The starting design was a 64-residue minibinder that laid two helices against the N-terminal region of the fatty acid metabolism regulator protein from Bacillus subtilis.

Target sequence: MKQKRPKYMQIIDAAVEVIAENGYHQSQVSKIAKQAGVADGTIYLYFKNKEDILISLFKEKMGQFIERMEEDIKEKATAKEKLALVISKHFSLLAGDHNLAIVTQLELRQSNLELRQKINEILKGYLNILDGILTEGIQSGEIKEGLDVRLARQMIFGTIDETVTTWVMNDQKYDLVALSNSVLELLVSGIHNK

Starting binder: HMTPEDEEMAAILTTMISILTVIIKSLMKYDENSDDENDEELDEIIDNLEDILDALYFRLEELQ

The predicted pose of the binder on its target:
């Protein structure tokens, strides 16, 4: 896999900061270029428009996280351990980048339908990780066979995602990562074999 | 307002920007299709050309 070019990543990182500070609609390409230290015209070397910047931002930040998570969960033996890693790493990612959390949780909600559909395509990799965890847990007997995997995946992701959104809406004032075990225990009690 | 000299320089810069953009995109496409993901010399060439592109754009902006 080829490494991304320095100016491409400079523009992505600048976009996170500018959009988090000003909101998506008030974030002009020229402001992103200025923050990145590149000319306006250089932006268009990499990106068609502002929407392309947002999609690319999400792909770079979440796509890399998803790929790395896919490898990291192989180090764990049980579905509970894998899910614990997913939750803690997801919370750690966004707790470590408050501006990224604002962009993903607040500004994506204000994007148009076409943009949201492209973001959802990237998120499929995350949902596939959850499907894999649940399916393997069912096969091993850790997770009950009667589980509706599609519904469970949706509820697991939704719980994780809403926990982050609530944290962002409360100005990121408390320790998000500290909630990981509580979220895990609530989810596990609903899916594990009794 | 632009002088005749400024207008001539702006035209030159605009032409250079157009040509350099094509060059950079061609090199990027070649690099994307290459099996050698660690071609550091090509990466450095592309990075340097992008810095030149920025300089051309900034100079053009000063004239306008």
């Amino acid at each position: 896999m080829k490494q991304k070019r320095p100016k491409y990543m400079q523009i992505i990182d600048a976009a996170v900061e500018v959009i988090a500070e000003n909101g998506y609609h008030q974030s002009q390409v020229s402001k992103i270029a200025k923050q990145a230290g590149v000319a306006d015209g250089t932006i268009y070397l990499y990106f068609k428009n502002k929407e392309d910047i947002l999609i690319s931002l999400f792909k770079e930040k979440m796509g890399q996280f998803i790929e790395r998570m896919e490898e990291d969960i192989k180090e764990k033996a049980t579905a509970k351990e894998k899910l614990a890693l997913v939750i803690s790493k997801h919370f750690s990612l966004l707790a470590g980048d408050h501006n990224l959390a604002i962009v993903t949780q607040l500004e994506l909600r204000q994007s148009n339908l076409e943009l949201r559909q492209k973001i959802n395509e990237i998120l499929k990799g995350y949902l596939n990780i959850l499907d894999g965890i649940l399916t393997e847990g069912i096969q091993s007997g850790e997770i009950k066979e009667g589980l509706d995997v599609r519904l469970a995946r949706q509820m697991i992701f939704g719980t994780i995602d809403e926990t982050v959104t609530t944290w962002v809406m409360n100005d990121q004032k408390y320790d998000l990562v500290a909630l990981s075990n509580s979220v895990l225990e609530l989810l596990v009690s609903g899916i594990h074999n009794k | 307002h632009m002088t005749p000299e400024d207008e001539e320089m702006a035209a030159i810069l605009t032409t250079m920007i157009s040509i350099l953009t094509v060059i950079i995109k061609s090199l990027m496409k070649y690099d994307e299709n290459s099996d050698d993901e660690n071609d550091e010399e090509l990466d450095e060439i592309i990075d340097n050309l992008e810095d030149i592109l920025d300089a051309l754009y900034f100079r053009l902006e000063e004239l306008q």

The binder's first helix rested on target Leu45 and Tyr46, its second ran past target Lys7, Val38, Ala39 and Thr42, and both offered aspartates to target Arg5. All structures and binding effects here were computed, and none was tested experimentally.

## Candidate 1: E32D+N33Q+E50F

Binder Glu32 and Asn33, in the first helix, had no lasting target contacts. Glu50, in the second, touched target Lys7 and Leu45 and hydrogen-bonded to Tyr46. Predicted binding was essentially unchanged, so the starting design remained the current lead. No reliable pose emerged to explain the tolerance.

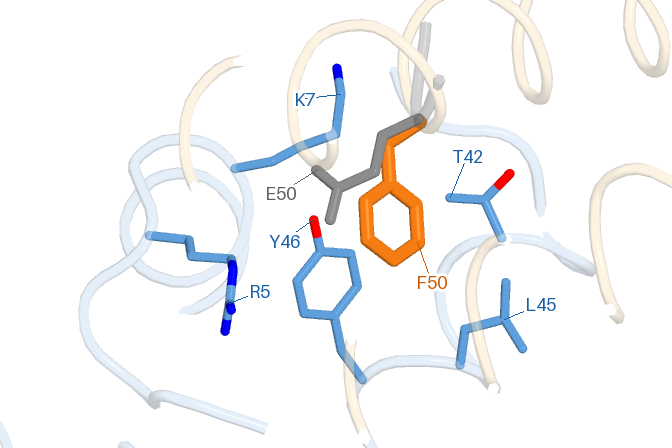
E50F near target Lys7, Leu45 and Tyr46, with the old side chain gray, the new one orange and target residues blue. Only one of the repeated predictions is pictured each time, with dashes for its possible hydrogen bonds; the text counts only contacts that most of the models share.

## Candidate 2: M28D+L53T+Y57S

Met28, in the binder's first helix, leaned on target Tyr46. In the second, Leu53 grazed target Thr42 and Leu45, while Tyr57 covered Ala39 and Gly41. Computed binding went down. The pose was uncertain, but smaller, polar side chains may have covered these surfaces less well.

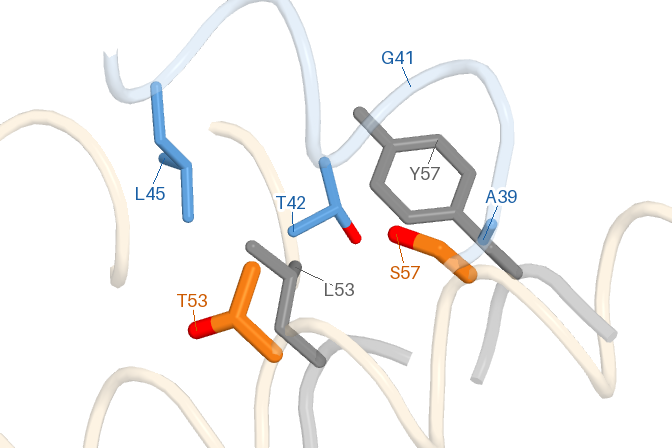
Y57S and L53T beside target Ala39, Gly41, Thr42 and Leu45.

## Candidate 3: E32D+D43Y+D54L

Alongside the free Glu32, this candidate changed two second-helix aspartates. Asp43 formed a salt bridge with target Arg5, while Asp54 paired with target Lys7 and hydrogen-bonded to Thr42 and the Ala39 backbone. Predicted binding was probably reduced. There was no dependable structure, though removing charges that complemented the target would plausibly carry a cost.

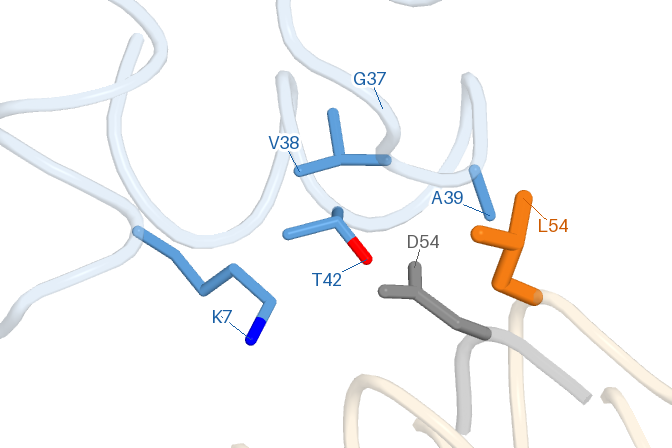
D54L among target Lys7, Val38, Ala39 and Thr42.

## Candidate 4: I46H+D47W+D51Y

Along the binder's second helix, Ile46 touched target Arg5, Asp47 met target Pro6, and Asp51 made a salt bridge to target Lys7. The combination was computed to be unfavorable. The binder could not be placed reliably, leaving added bulk and the lost charge pair as possible causes.

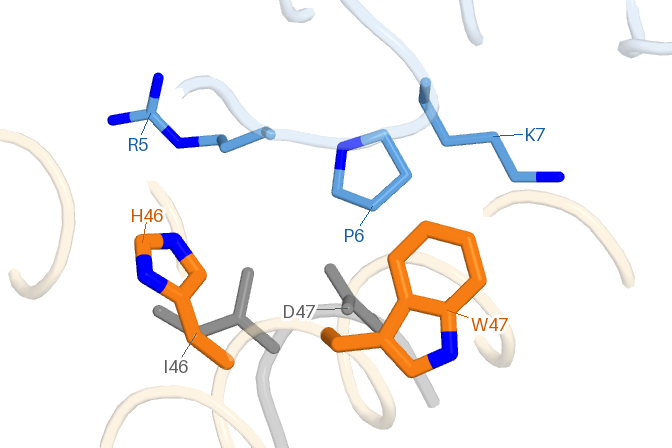
D47W and I46H near target Arg5, Pro6 and Lys7.

## Candidate 5: D47E+Y57H

Binder Asp47 sat against target Pro6, and Tyr57 against target Ala39 and Gly41. Predicted affinity was higher, and this became the current lead.

Glu47 kept the proline contact, and His57 additionally reached target Thr42. Binder Glu61 gained a hydrogen bond to the target's Asp40 backbone, while target Lys7 lost its contact with binder Glu50 and its salt bridge with Asp54. The helix may have settled more favorably, though neither change was tried alone.

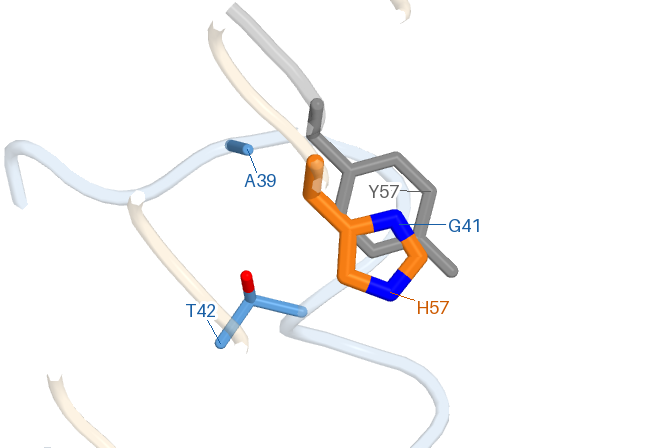
Y57H beside target Ala39, Gly41 and Thr42.

## Candidate 6: D54L+F58E

Binder Asp54 hydrogen-bonded to target Ala39 and Thr42, and Phe58, a turn along, lay on target Val38 and Ala39. Computed binding fell sharply. No trustworthy pose resulted, but leucine cannot make those side-chain hydrogen bonds, and glutamate likely suited the nonpolar patch poorly.

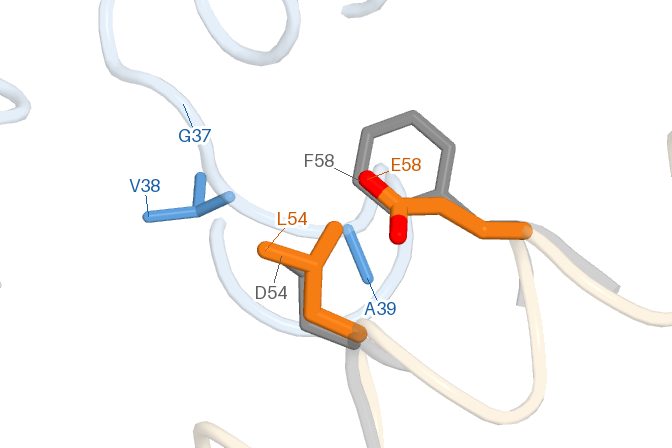
D54L and F58E near target Gly37, Val38 and Ala39, with the old binder superimposed on the new pose.

## Candidate 7: M28W+D35P+F58H

In the current lead, Met28 touched target Arg5, the loop residue Asp35 had no regular partner, and Phe58 covered target Val38 and Ala39. Predicted binding improved, and all three changes were carried forward.

Trp28 spanned target Arg5, Leu45 and Tyr46. His58 preserved the packing and added a hydrogen bond to the target's Ala39 backbone. Either ring may have helped, as might loop stiffening by Pro35, which stayed clear of the target.

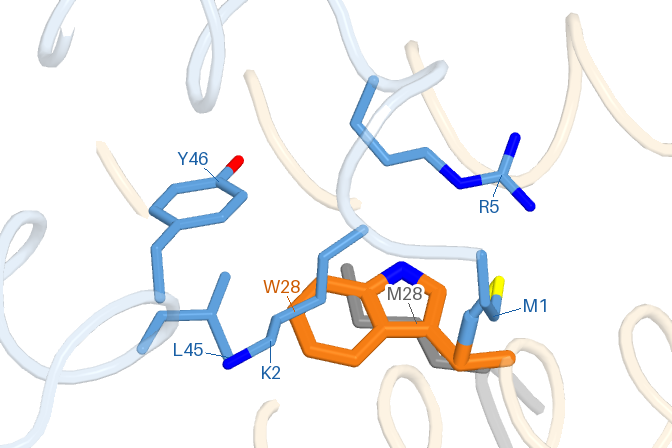
M28W with target Arg5, Leu45 and Tyr46.

## Candidate 8: W28M+H58F

These reversions replaced binder Trp28, on target Arg5, Leu45 and Tyr46, and His58, on target Val38 and Ala39, while keeping Pro35. Predicted affinity was lower.

Met28 only brushed its neighbors, Phe58 packed without the hydrogen bond, and target Arg5 switched its salt bridge from binder Asp31 to Glu32. This suggested that tryptophan, histidine or both had contributed to the previous gain.

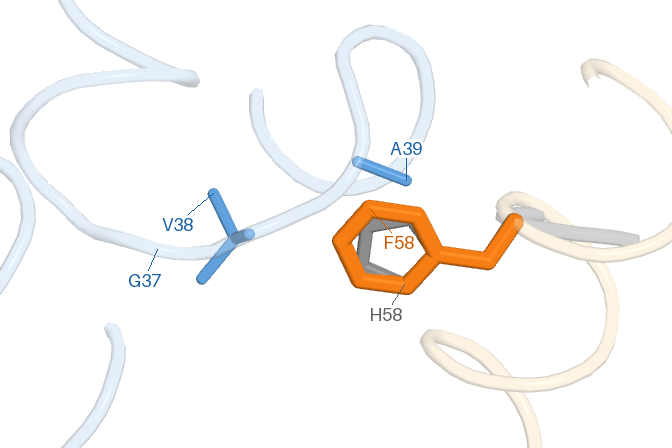
H58F beside target Gly37, Val38 and Ala39.

## Candidate 9: E32I+I46Y

Binder Glu32 lacked a steady partner, whereas Ile46 rested against target Arg5. Predicted binding was greatly reduced.

Ile32 met target Gln3, and the new tyrosine scarcely reached target Lys4. Other contacts formed at the target's N-terminus, but binder Ile24 and Lys25 left target Leu45, and Asp31 lost its salt bridge to target Arg5. The binder appeared to have shifted into a less favorable position.

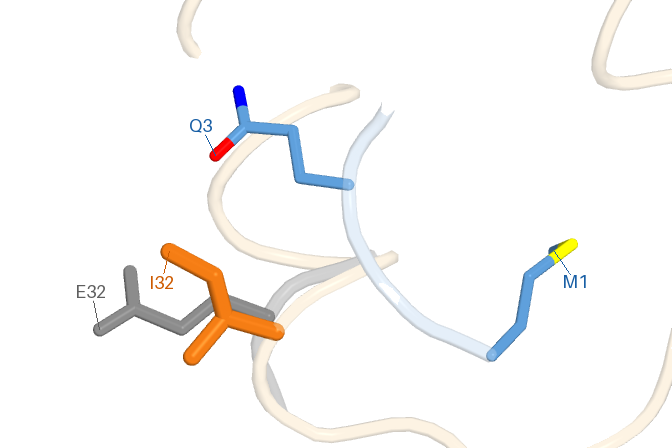
E32I near target Met1 and Gln3.

## Candidate 10: W28V+D31I+E61Y

Binder Trp28 covered target Arg5, Leu45 and Tyr46, and Asp31 paired with that arginine. Glu61, late in the second helix, hydrogen-bonded to the target backbone at Asp40 and Gly41. The changes were computed to be strongly unfavorable. Without a credible pose, losing the broad ring and the polar contacts was only a likely explanation.

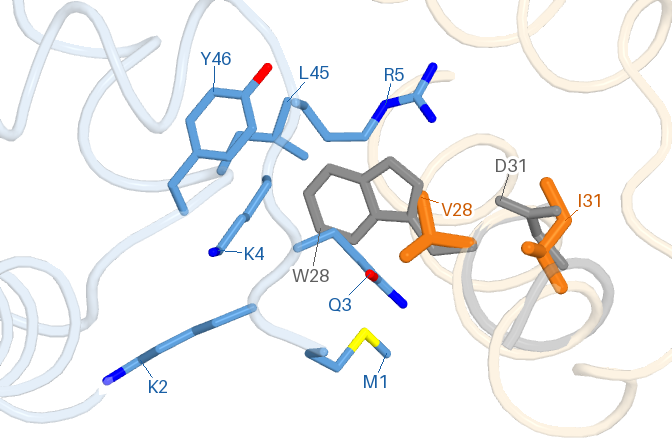
W28V and D31I with target Met1 through Arg5, Leu45 and Tyr46.

## Candidate 11: I46Q+D54W

Binder Ile46 contacted target Arg5, while Asp54 nestled among target Lys7, Val38, Ala39 and Thr42. Computed binding dropped steeply. The geometry was unresolved, but tryptophan, like leucine earlier, could not replace aspartate as a hydrogen-bond acceptor. The glutamine may also have contributed.

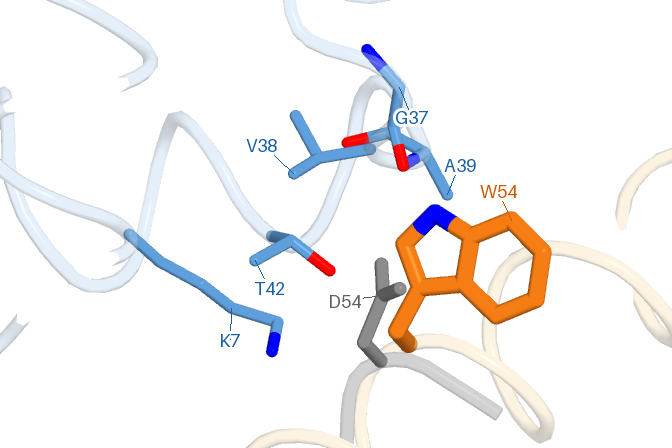
D54W among target Lys7, Val38, Ala39 and Thr42.

## Candidate 12: E50D+H58M

Binder Glu50 lay against target Tyr46 and hydrogen-bonded to it, and His58 did the same with target Ala39. Predicted affinity came out lower.

The shorter Asp50 kept its hydrogen bond but lost the packing, while Met58 did the opposite. Binder His57 also traded target Thr42 for Ala39. Each replacement seemed to do only part of its predecessor's job, although the earlier tolerance of E50F cautioned against blaming position 50.

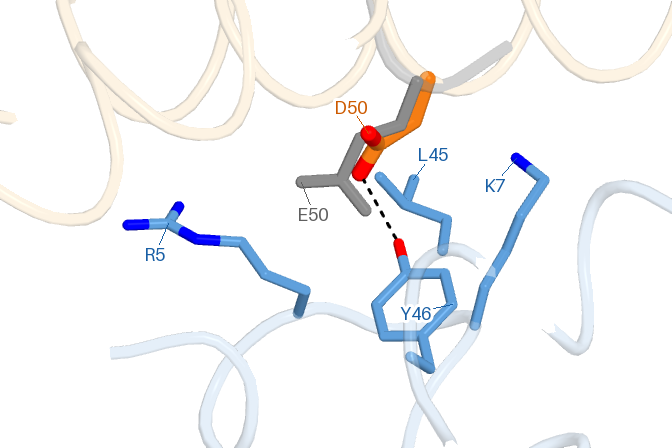
E50D near target Arg5, Lys7, Leu45 and Tyr46.

## Candidate 13: E7K+S26A

Neither Glu7 nor Ser26, in the binder's first helix, consistently touched the target. Predicted binding stayed about the same, and the current lead was retained. The replacements also remained outside the interface, which probably explained the result, although binder Lys25 lost contact with target Leu45.

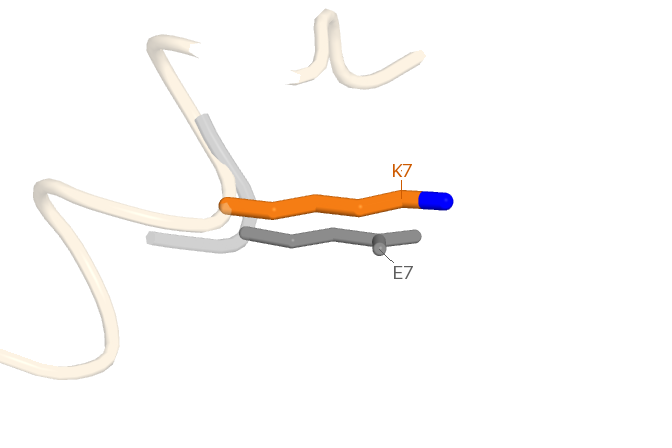
E7K on the binder, with no target residue close enough to show.

## Candidate 14: D31Y+H57Y

Binder Asp31 formed a salt bridge with target Arg5, and His57 touched target Gly41 and Thr42. Computed binding went up, and both changes were kept.

Tyr31 lay against target Lys2 and made a backbone hydrogen bond to it. Binder Glu37 also reached that lysine, while Glu50 picked up a salt bridge to target Arg5. The restored Tyr57 matched histidine's contacts, so the new N-terminal interactions were a plausible source of the gain, though the two changes were not separated.

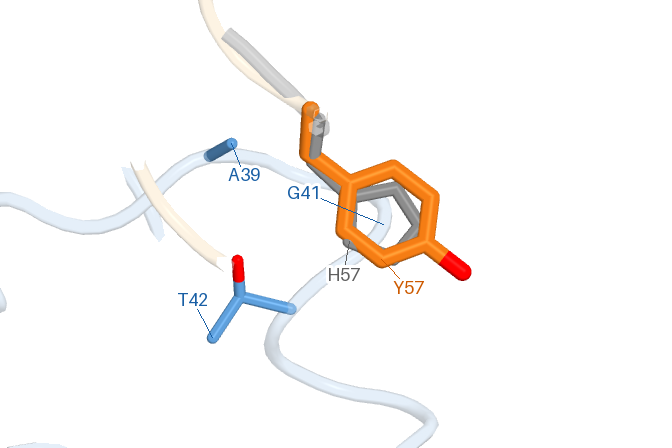
H57Y beside target Ala39, Gly41 and Thr42.

## The resulting design

Candidate 14 was the best overall, differing from the start by M28W+D31Y+D35P+D47E+F58H. Its predicted binding was far stronger than the starting design's, and its interface was modeled with moderate confidence.

Final binder: HMTPEDEEMAAILTTMISILTVIIKSLWKYYENSPDENDEELDEIIENLEDILDALYHRLEELQ

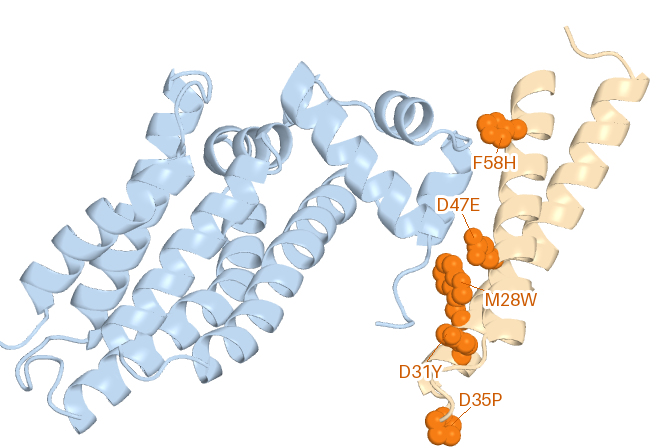
The whole final complex, with the target pale blue, the binder pale orange and side chains that differ from the start as orange spheres.

On the binder's first helix, the predictions favored a broad aromatic at position 28 to span target Arg5, Leu45 and Tyr46, supported by Ile24 and Lys25, with Tyr31 reaching target Lys2.

On the second helix, they favored small, hydrogen-bond-accepting Asp54 beside target Ala39 and Thr42, and a ring at 58 able to both pack and hydrogen-bond. Tyrosine and histidine each served at 57. Binder Ile46 supplied nonpolar packing against target Arg5, acidic side chains at 43, 50 and 51 complemented target Arg5 and Lys7, and Glu61 engaged the target backbone.

The predictions disfavored combinations that made binder position 54 hydrophobic, shrank the side chain at 28, replaced Ile46 or removed the hydrogen bond at 58. Because the changes always came in groups, these preferences are firmer for the combinations than for any single position.